# A tryptophan, two phenylalanines and a ring of charge

One tryptophan gives this target site its character: a broad aromatic side chain among loops, with two phenylalanines and several charged residues around it. The site belongs to a carbohydrate-binding module family 13 protein from *Sphaerobolus stellatus*, and the binder is a 63-residue minibinder. Every structure and binding outcome below was computed, none measured.

Target sequence: MSLQPGTYNIINAKSGTALDLNDSEIDPIAGHPSHGGESQKWCLEQIFASQWTIRNVQSGGYLHVEGNEDGTSVTLSDVPFGWDIKPEQADPNEVRIYIPDTSTPINVDLADFGSTTSGTPVVIFKKWDGKNQIWRLQQVEI

Starting binder: MTKKEKLKKFVLKYSPNLTEEEFEDFYNMLSKDIPLEYMFDEFKKPKGGKGIEFDEEDEELLK

The tryptophan is W128; the phenylalanines are F113 and F125. In the starting model, binder residues E22, D25, F26 and M29, all on helix 2, lay against W128. F26 also touched F113 and F125, and E22 formed a salt bridge with the target's K14. L18, in the loop before helix 2, met F113, while K47 on helix 3 met F125. This design was the first current lead.

## Helix 2 over W128

Trial 1 combined the substitutions E22P and F26W. The double variant showed much poorer predicted binding, and the lead stayed as it was. E22 had paired with K14, and F26 had touched all three target aromatics; neither replacement was placed with confidence. Proline carries no charge to pair with K14, which may have contributed, though the trial cannot separate the two changes.

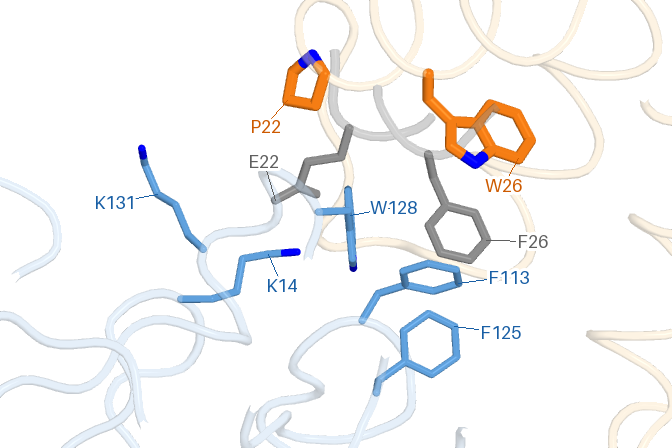
Close-up of E22P and F26W laid onto the earlier design's pose, with the old side chains gray, the new ones orange and target residues K14, F113, F125, W128 and K131 blue. These views use one predicted model apiece and draw its polar contacts as dashes; the text counts only contacts that most of the models share.

Trial 2 combined L18V, D25E and D41Y. Computationally, the binder carrying them bound far less favorably than the current lead, so none was kept. L18 had touched F113, D25 had rested on W128 close to the like-charged D129, and D41 had no steady contact. The interface was no longer modelled reliably. Valine is smaller than leucine and may have filled the space by F113 less well, but the blame remains shared.

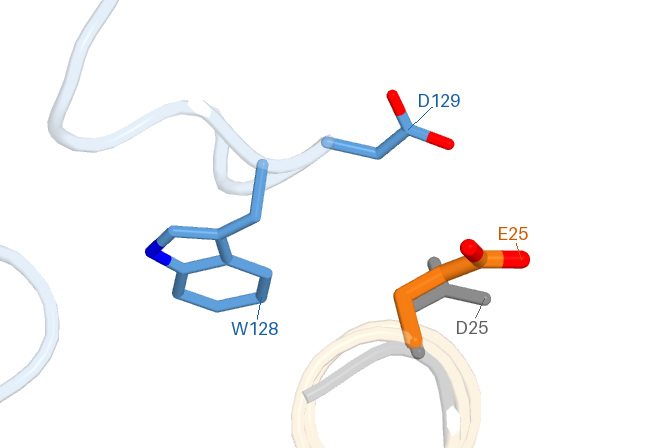
Close-up of D25E, with target residues W128 and D129.

## Helix 3 and D112

Trial 3 combined E42M, P46A and K47R, all on helix 3. Together they rendered the binder more potent by prediction, and all three were carried into the new lead. M42 now met F125, A46 touched F113 and F125 and shared a backbone-to-backbone hydrogen bond with D112, and R47 formed a salt bridge with D112. The pose shifted: F43 gained F113, while N17 lost its backbone hydrogen bond to K14, E22 its packing against K14, and F26 its contact with F125. Alanine leaves the backbone freer to hydrogen-bond than proline does, a likely part of the gain, though the three were not tested apart.

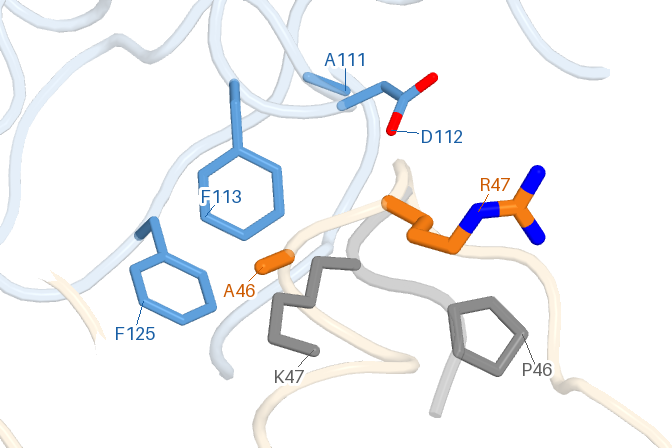
Close-up of P46A and K47R, with target residues A111, D112, F113 and F125.

Trial 4 combined F26W, K45R and R47L. Under these substitutions, the predicted affinity moved sharply downward, and the lead was unchanged. F26 had touched F113 and W128, K45 had lain against D70, and R47 had paired with D112. No dependable arrangement was predicted for the replacements. Leucine has no charge to offer D112, a plausible but unisolated cause.

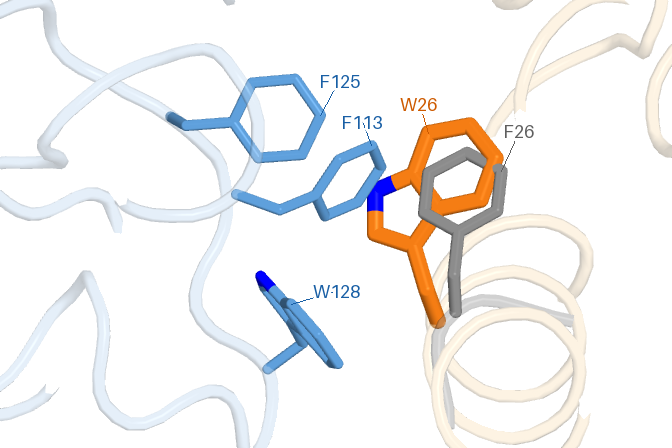
Close-up of F26W, with target residues F113, F125 and W128.

Trial 5 made one substitution, K50P, in the loop after helix 3. The variant showed essentially unchanged predicted binding, and K50 was retained. Neither lysine nor proline had a steady target contact here. Nearby, R47 exchanged its salt bridge with D112 for a backbone-to-backbone hydrogen bond with the same residue, which may explain why little was lost overall.

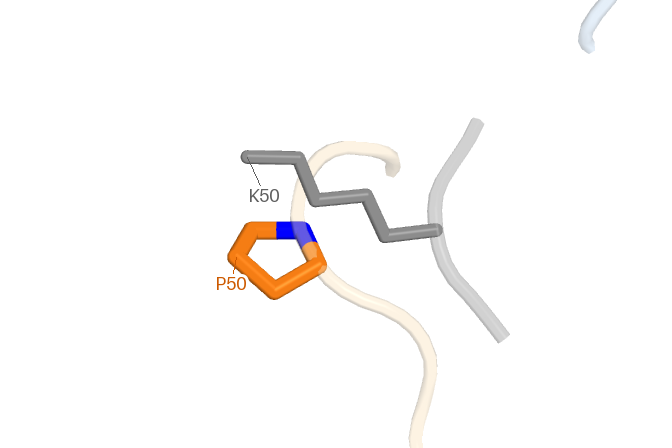
Close-up of K50P, with the old binder laid onto the new pose and no target residue close enough to be drawn.

## F113, F125 and the turn after helix 3

Trial 6 combined L18Y and M42K. Computationally, the binder carrying both bound far less favorably than the current lead, and both were dropped. L18 had touched F113 and M42 had touched F125; afterwards neither position was placed reliably. Lysine puts a charge where a greasy side chain had met an aromatic ring, a possible reason, although L18Y changed at the same time.

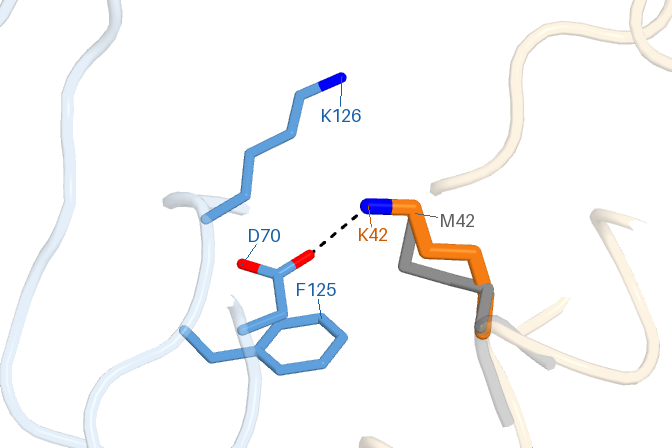
Close-up of M42K, with target residues D70, F125 and K126.

Trial 7 combined R47L, G48K and G49W. These rendered the binder far less potent by prediction, and the lead stood. R47 had paired with D112, G48 had made only slight contact with D27, A111, P121 and V123, and G49 had made none that was steady. The new interface could not be modelled with confidence. Large side chains replacing two glycines may have crowded the turn, but the loss of R47's charge is an equally open explanation.

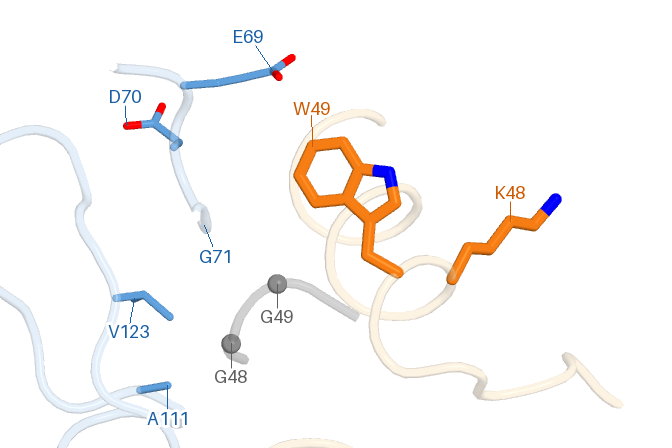
Close-up of G48K and G49W laid onto the earlier design's pose, with target residues E69, D70, G71, A111 and V123.

Trial 8 made one substitution, A46I. Under A46I, the predicted affinity moved sharply downward, and A46 was kept. This alanine had touched F113 and F125 while its backbone hydrogen-bonded to that of D112; the isoleucine had no trustworthy placement. The likely reason is size: a bulkier side chain may not fit where the helix runs so close to the target.

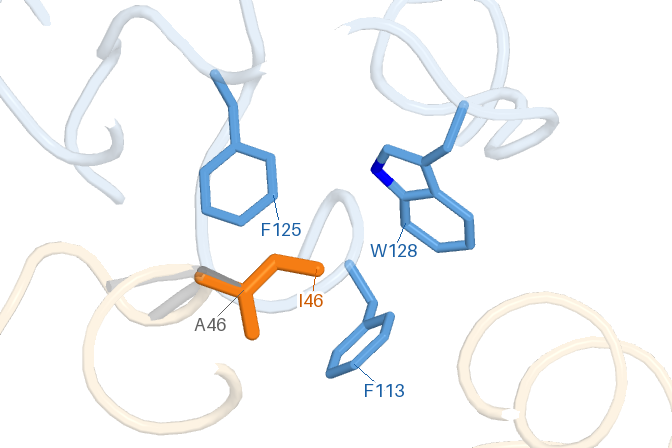
Close-up of A46I, with target residues F113, F125 and W128.

## The W128 face

Trial 9 combined F26M and R47A. The variant showed much poorer predicted binding, and neither substitution was kept. F26 had touched F113 and W128, and R47 had paired with D112. The resulting pose was too uncertain to read. Methionine is greasy but not aromatic, and alanine is uncharged, so either position could have carried the loss.

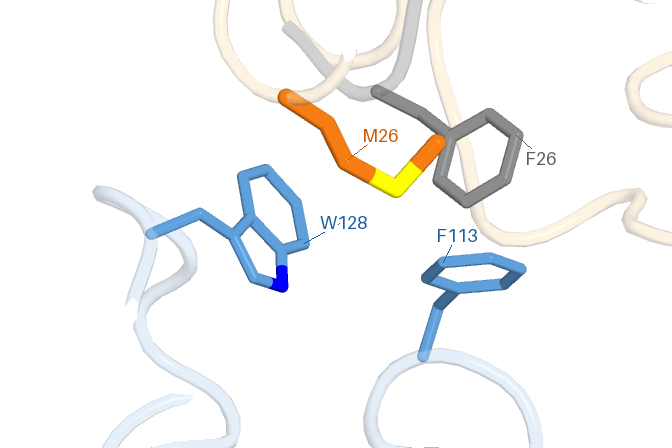
Close-up of F26M, with target residues F113 and W128.

Trial 10 made one substitution, D25Y. Computationally, the binder carrying it bound less favorably than the current lead, a plain rather than drastic loss, and D25 stayed. Aspartate had rested on W128; tyrosine still did, and also reached D129. The contacts therefore do not explain the decline.

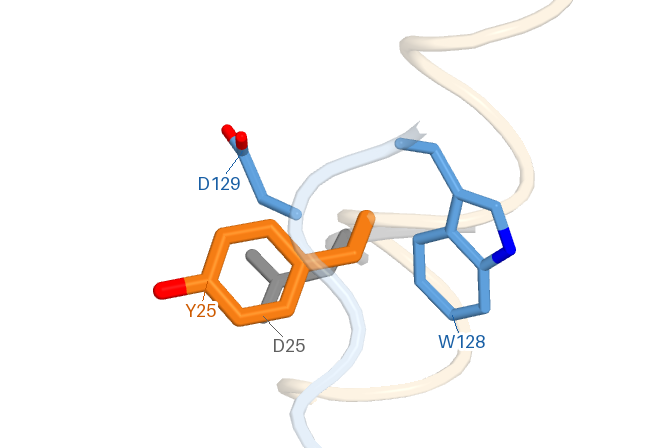
Close-up of D25Y, with target residues W128 and D129.

Trial 11 made one substitution, M29Q. It rendered the binder far less potent by prediction, and M29 was retained. The methionine had lain against K126 and W128, whereas the glutamine's position could not be predicted with confidence. The two side chains are similar in length, so glutamine's polarity is the likelier problem beside W128.

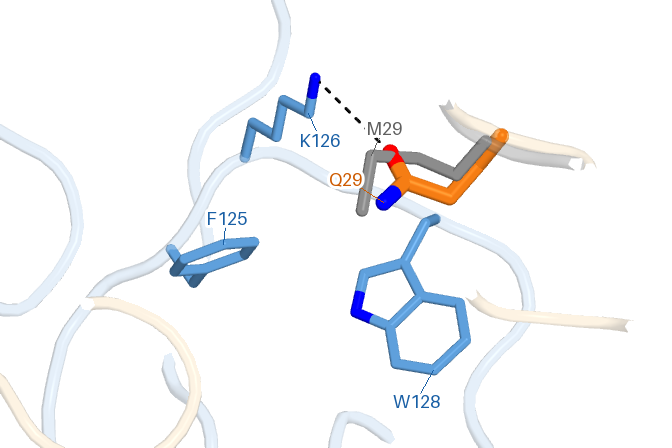
Close-up of M29Q, with target residues F125, K126 and W128.

## D112 and F113

Trial 12 combined A46R and R47L. Under the pair, the predicted affinity moved sharply downward, leaving the lead in place. A46 had contributed its backbone bond to D112 and its contacts with F113 and F125; R47 had contributed the salt bridge to D112. The model offered no reliable replacement for either. Arginine is far bulkier than alanine, which may have disturbed the close approach, but R47L clouds the reading.

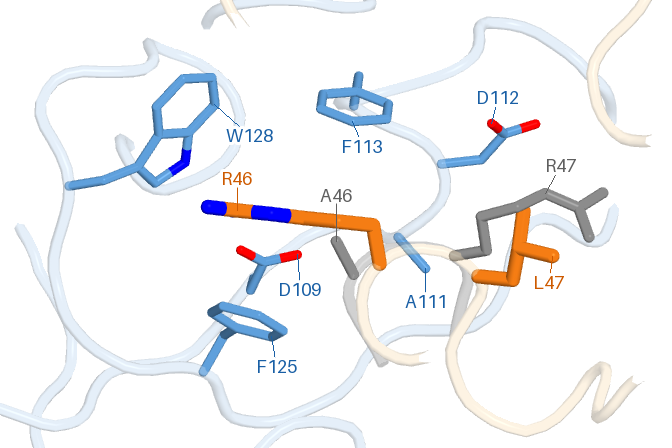
Close-up of A46R and R47L, with target residues D109, A111, D112, F113, F125 and W128.

Trial 13 made one substitution, L18I. The variant showed much better predicted binding, and I18 was carried forward in a new lead. Residue 18 touched F113 both before and after. Around it, S15 gained contact with F113, F26 with F125, and M42 with K126. Leucine and isoleucine are equally greasy but branch differently, so the change in shape may have let the neighbors settle more closely.

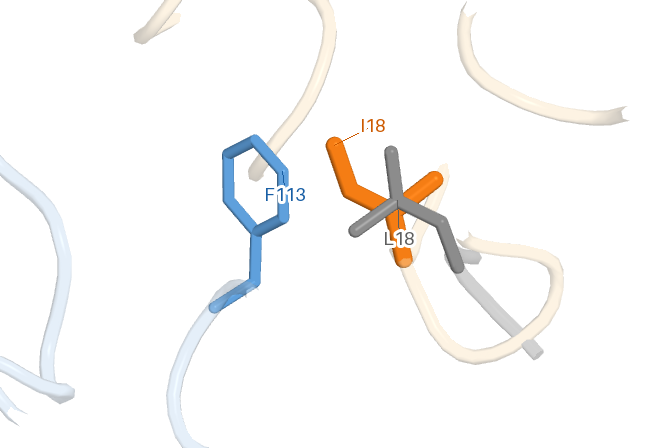
Close-up of L18I, with target residue F113.

Trial 14 combined I18F and D25E. Computationally, the binder carrying both bound far less favorably than the current lead, and both were discarded. I18 had touched F113; D25 had lain against W128 and D129, despite sharing D129's negative charge. Neither new side chain was confidently placed. Phenylalanine is larger than isoleucine and may have been too big beside F113, though D25E could also have contributed.

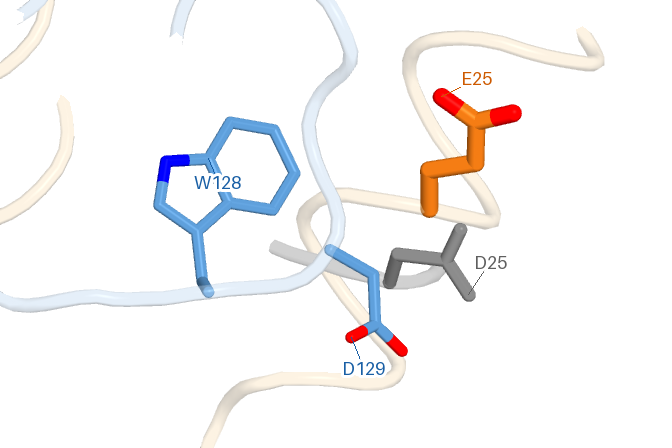
Close-up of D25E, with target residues W128 and D129.

## K126, D70 and positions beyond the contact

Trial 15 combined M29E and K45H. The two rendered the binder far less potent by prediction, and the lead held. M29 had touched K126 and W128, and K45 had lain against D70; the altered complex was not predicted with any certainty. Glutamate places a charge where a greasy side chain had met W128, a reasonable suspect alongside K45H.

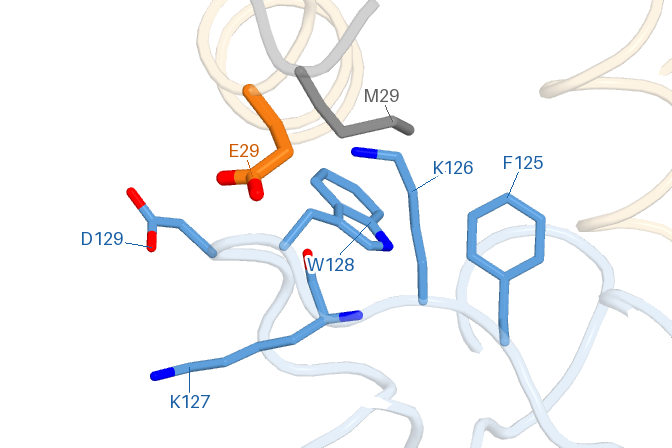
Close-up of M29E, with target residues F125, K126, K127, W128 and D129.

Trial 16 combined S31D, in the loop after helix 2, and Y38E, on helix 3. Under these substitutions, the predicted affinity moved upward, and both were carried into the new lead. Neither position had a steady target contact before or after. Elsewhere, K50 gained a salt bridge with D27, while M42 lost its contact with K126. The new salt bridge may have helped, but the contacts do not show how the two changes led to it.

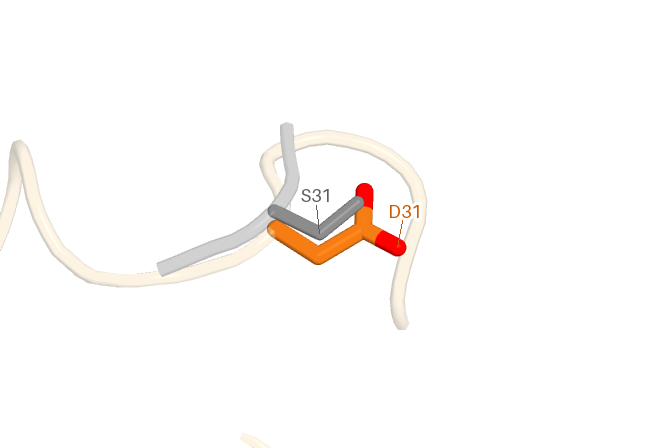
Close-up of S31D, with no target residue close enough to be drawn.

Trial 17 made one substitution, K45Y. The variant showed much poorer predicted binding, and K45 was kept. Tyrosine still lay against D70, but the salt bridge between K50 and D27 disappeared. Losing a positive charge beside acidic D70 is a likely part of the cost.

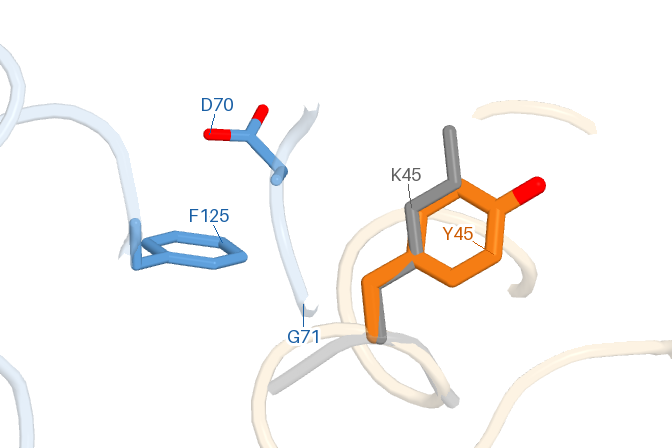
Close-up of K45Y, with target residues D70, G71 and F125.

## F113, D112 and K14

Trial 18 combined F43Y and A46Y. Computationally, the binder carrying both bound far less favorably than the current lead, and neither was adopted. Y43 kept F43's contact with F113. Y46 kept the backbone bond to D112 and the contact with F125, then added F113, W128 and a hydrogen bond to N132. These extra contacts do not explain the loss; perhaps the bulk at position 46 came at a cost they do not reveal.

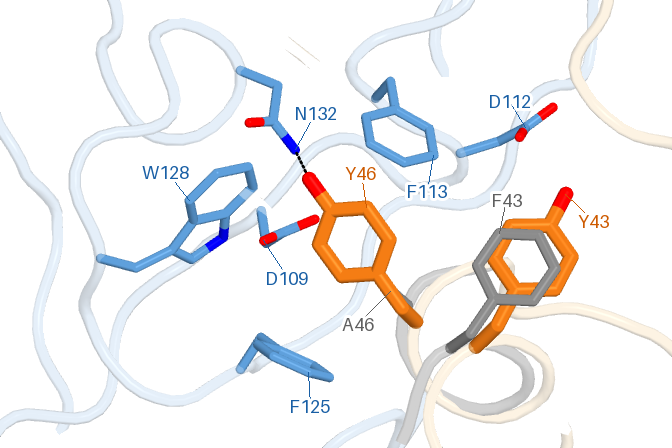
Close-up of F43Y and A46Y, with target residues D109, D112, F113, F125, W128 and N132.

Trial 19 combined S15R and E22H. Together they rendered the binder far less potent by prediction, and the lead was retained. S15 had hydrogen-bonded to D112 and touched F113, while E22 had held its salt bridge with K14. Neither interaction could be modelled reliably afterwards. Histidine lacks glutamate's negative charge, which would weaken the pairing with K14, but S15R may share the blame.

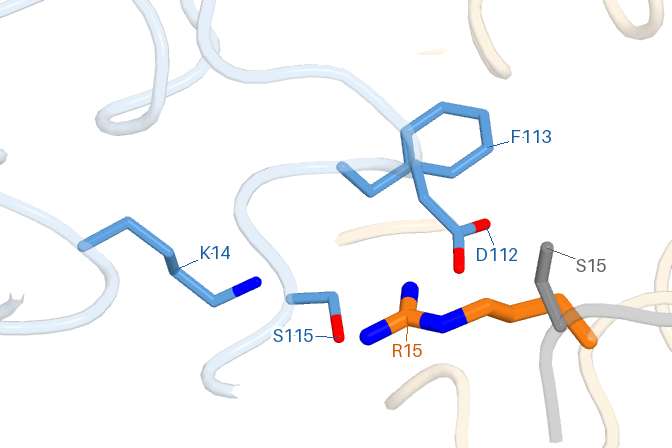
Close-up of S15R, with target residues K14, D112, F113 and S115.

The lead after trial 16 was therefore the best design overall, predicted to bind far better than the start. It carried L18I, S31D, Y38E, E42M, P46A and K47R.

Final binder: MTKKEKLKKFVLKYSPNITEEEFEDFYNMLDKDIPLEEMFDMFKKARGGKGIEFDEEDEELLK

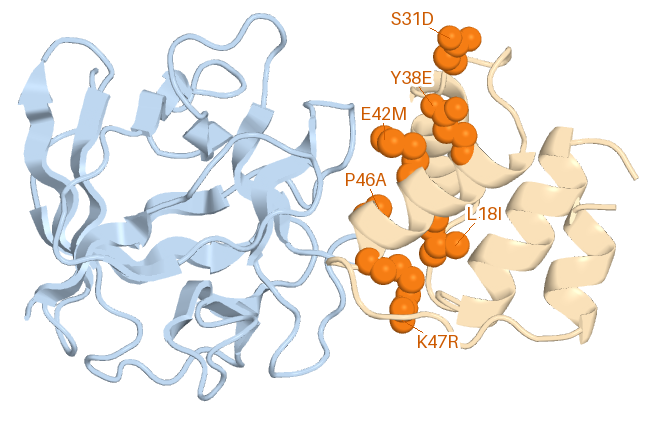
The whole final complex, with the target pale blue, the binder pale orange and the side chains that differ from the start shown as orange spheres.

## What this target wants from a binder

The predictions favor a greasy, well-fitted face over W128, F113 and F125. At position 29, methionine is preferred to polar glutamine, the clearest lesson on that helix. F26 touches all three aromatics in the final model; tryptophan and methionine both fared badly there, but always with other changes. Position 18 favors isoleucine over leucine, while valine, tyrosine and phenylalanine were tested only in combinations. M42 and F43 add contacts with F125 and F113, although neither was tested alone.

Position 46 favors something small: isoleucine alone was costly, and arginine and tyrosine failed in company. Alanine there lets the backbone meet D112.

Around this core, the predictions favor charges that complement the target's: E22 toward K14, R47 toward D112, K45 near D70 and K50 toward D27. Only K45Y tests one of these in isolation with a clear loss. K50P made little difference, but it was tried before the D27 salt bridge appeared. S15 adds a hydrogen bond to D112. D25 is preferred to tyrosine, for reasons the contacts leave open, and glutamate there was never tested alone.

The changes to avoid are polar replacements at M29 and bulk at A46. Caution also extends to uncharged residues at R47 and large ones at G48 and G49, where the evidence comes only from combinations. More contacts did not always mean better predicted binding, and S31D with Y38E shows that substitutions away from the interface can matter too.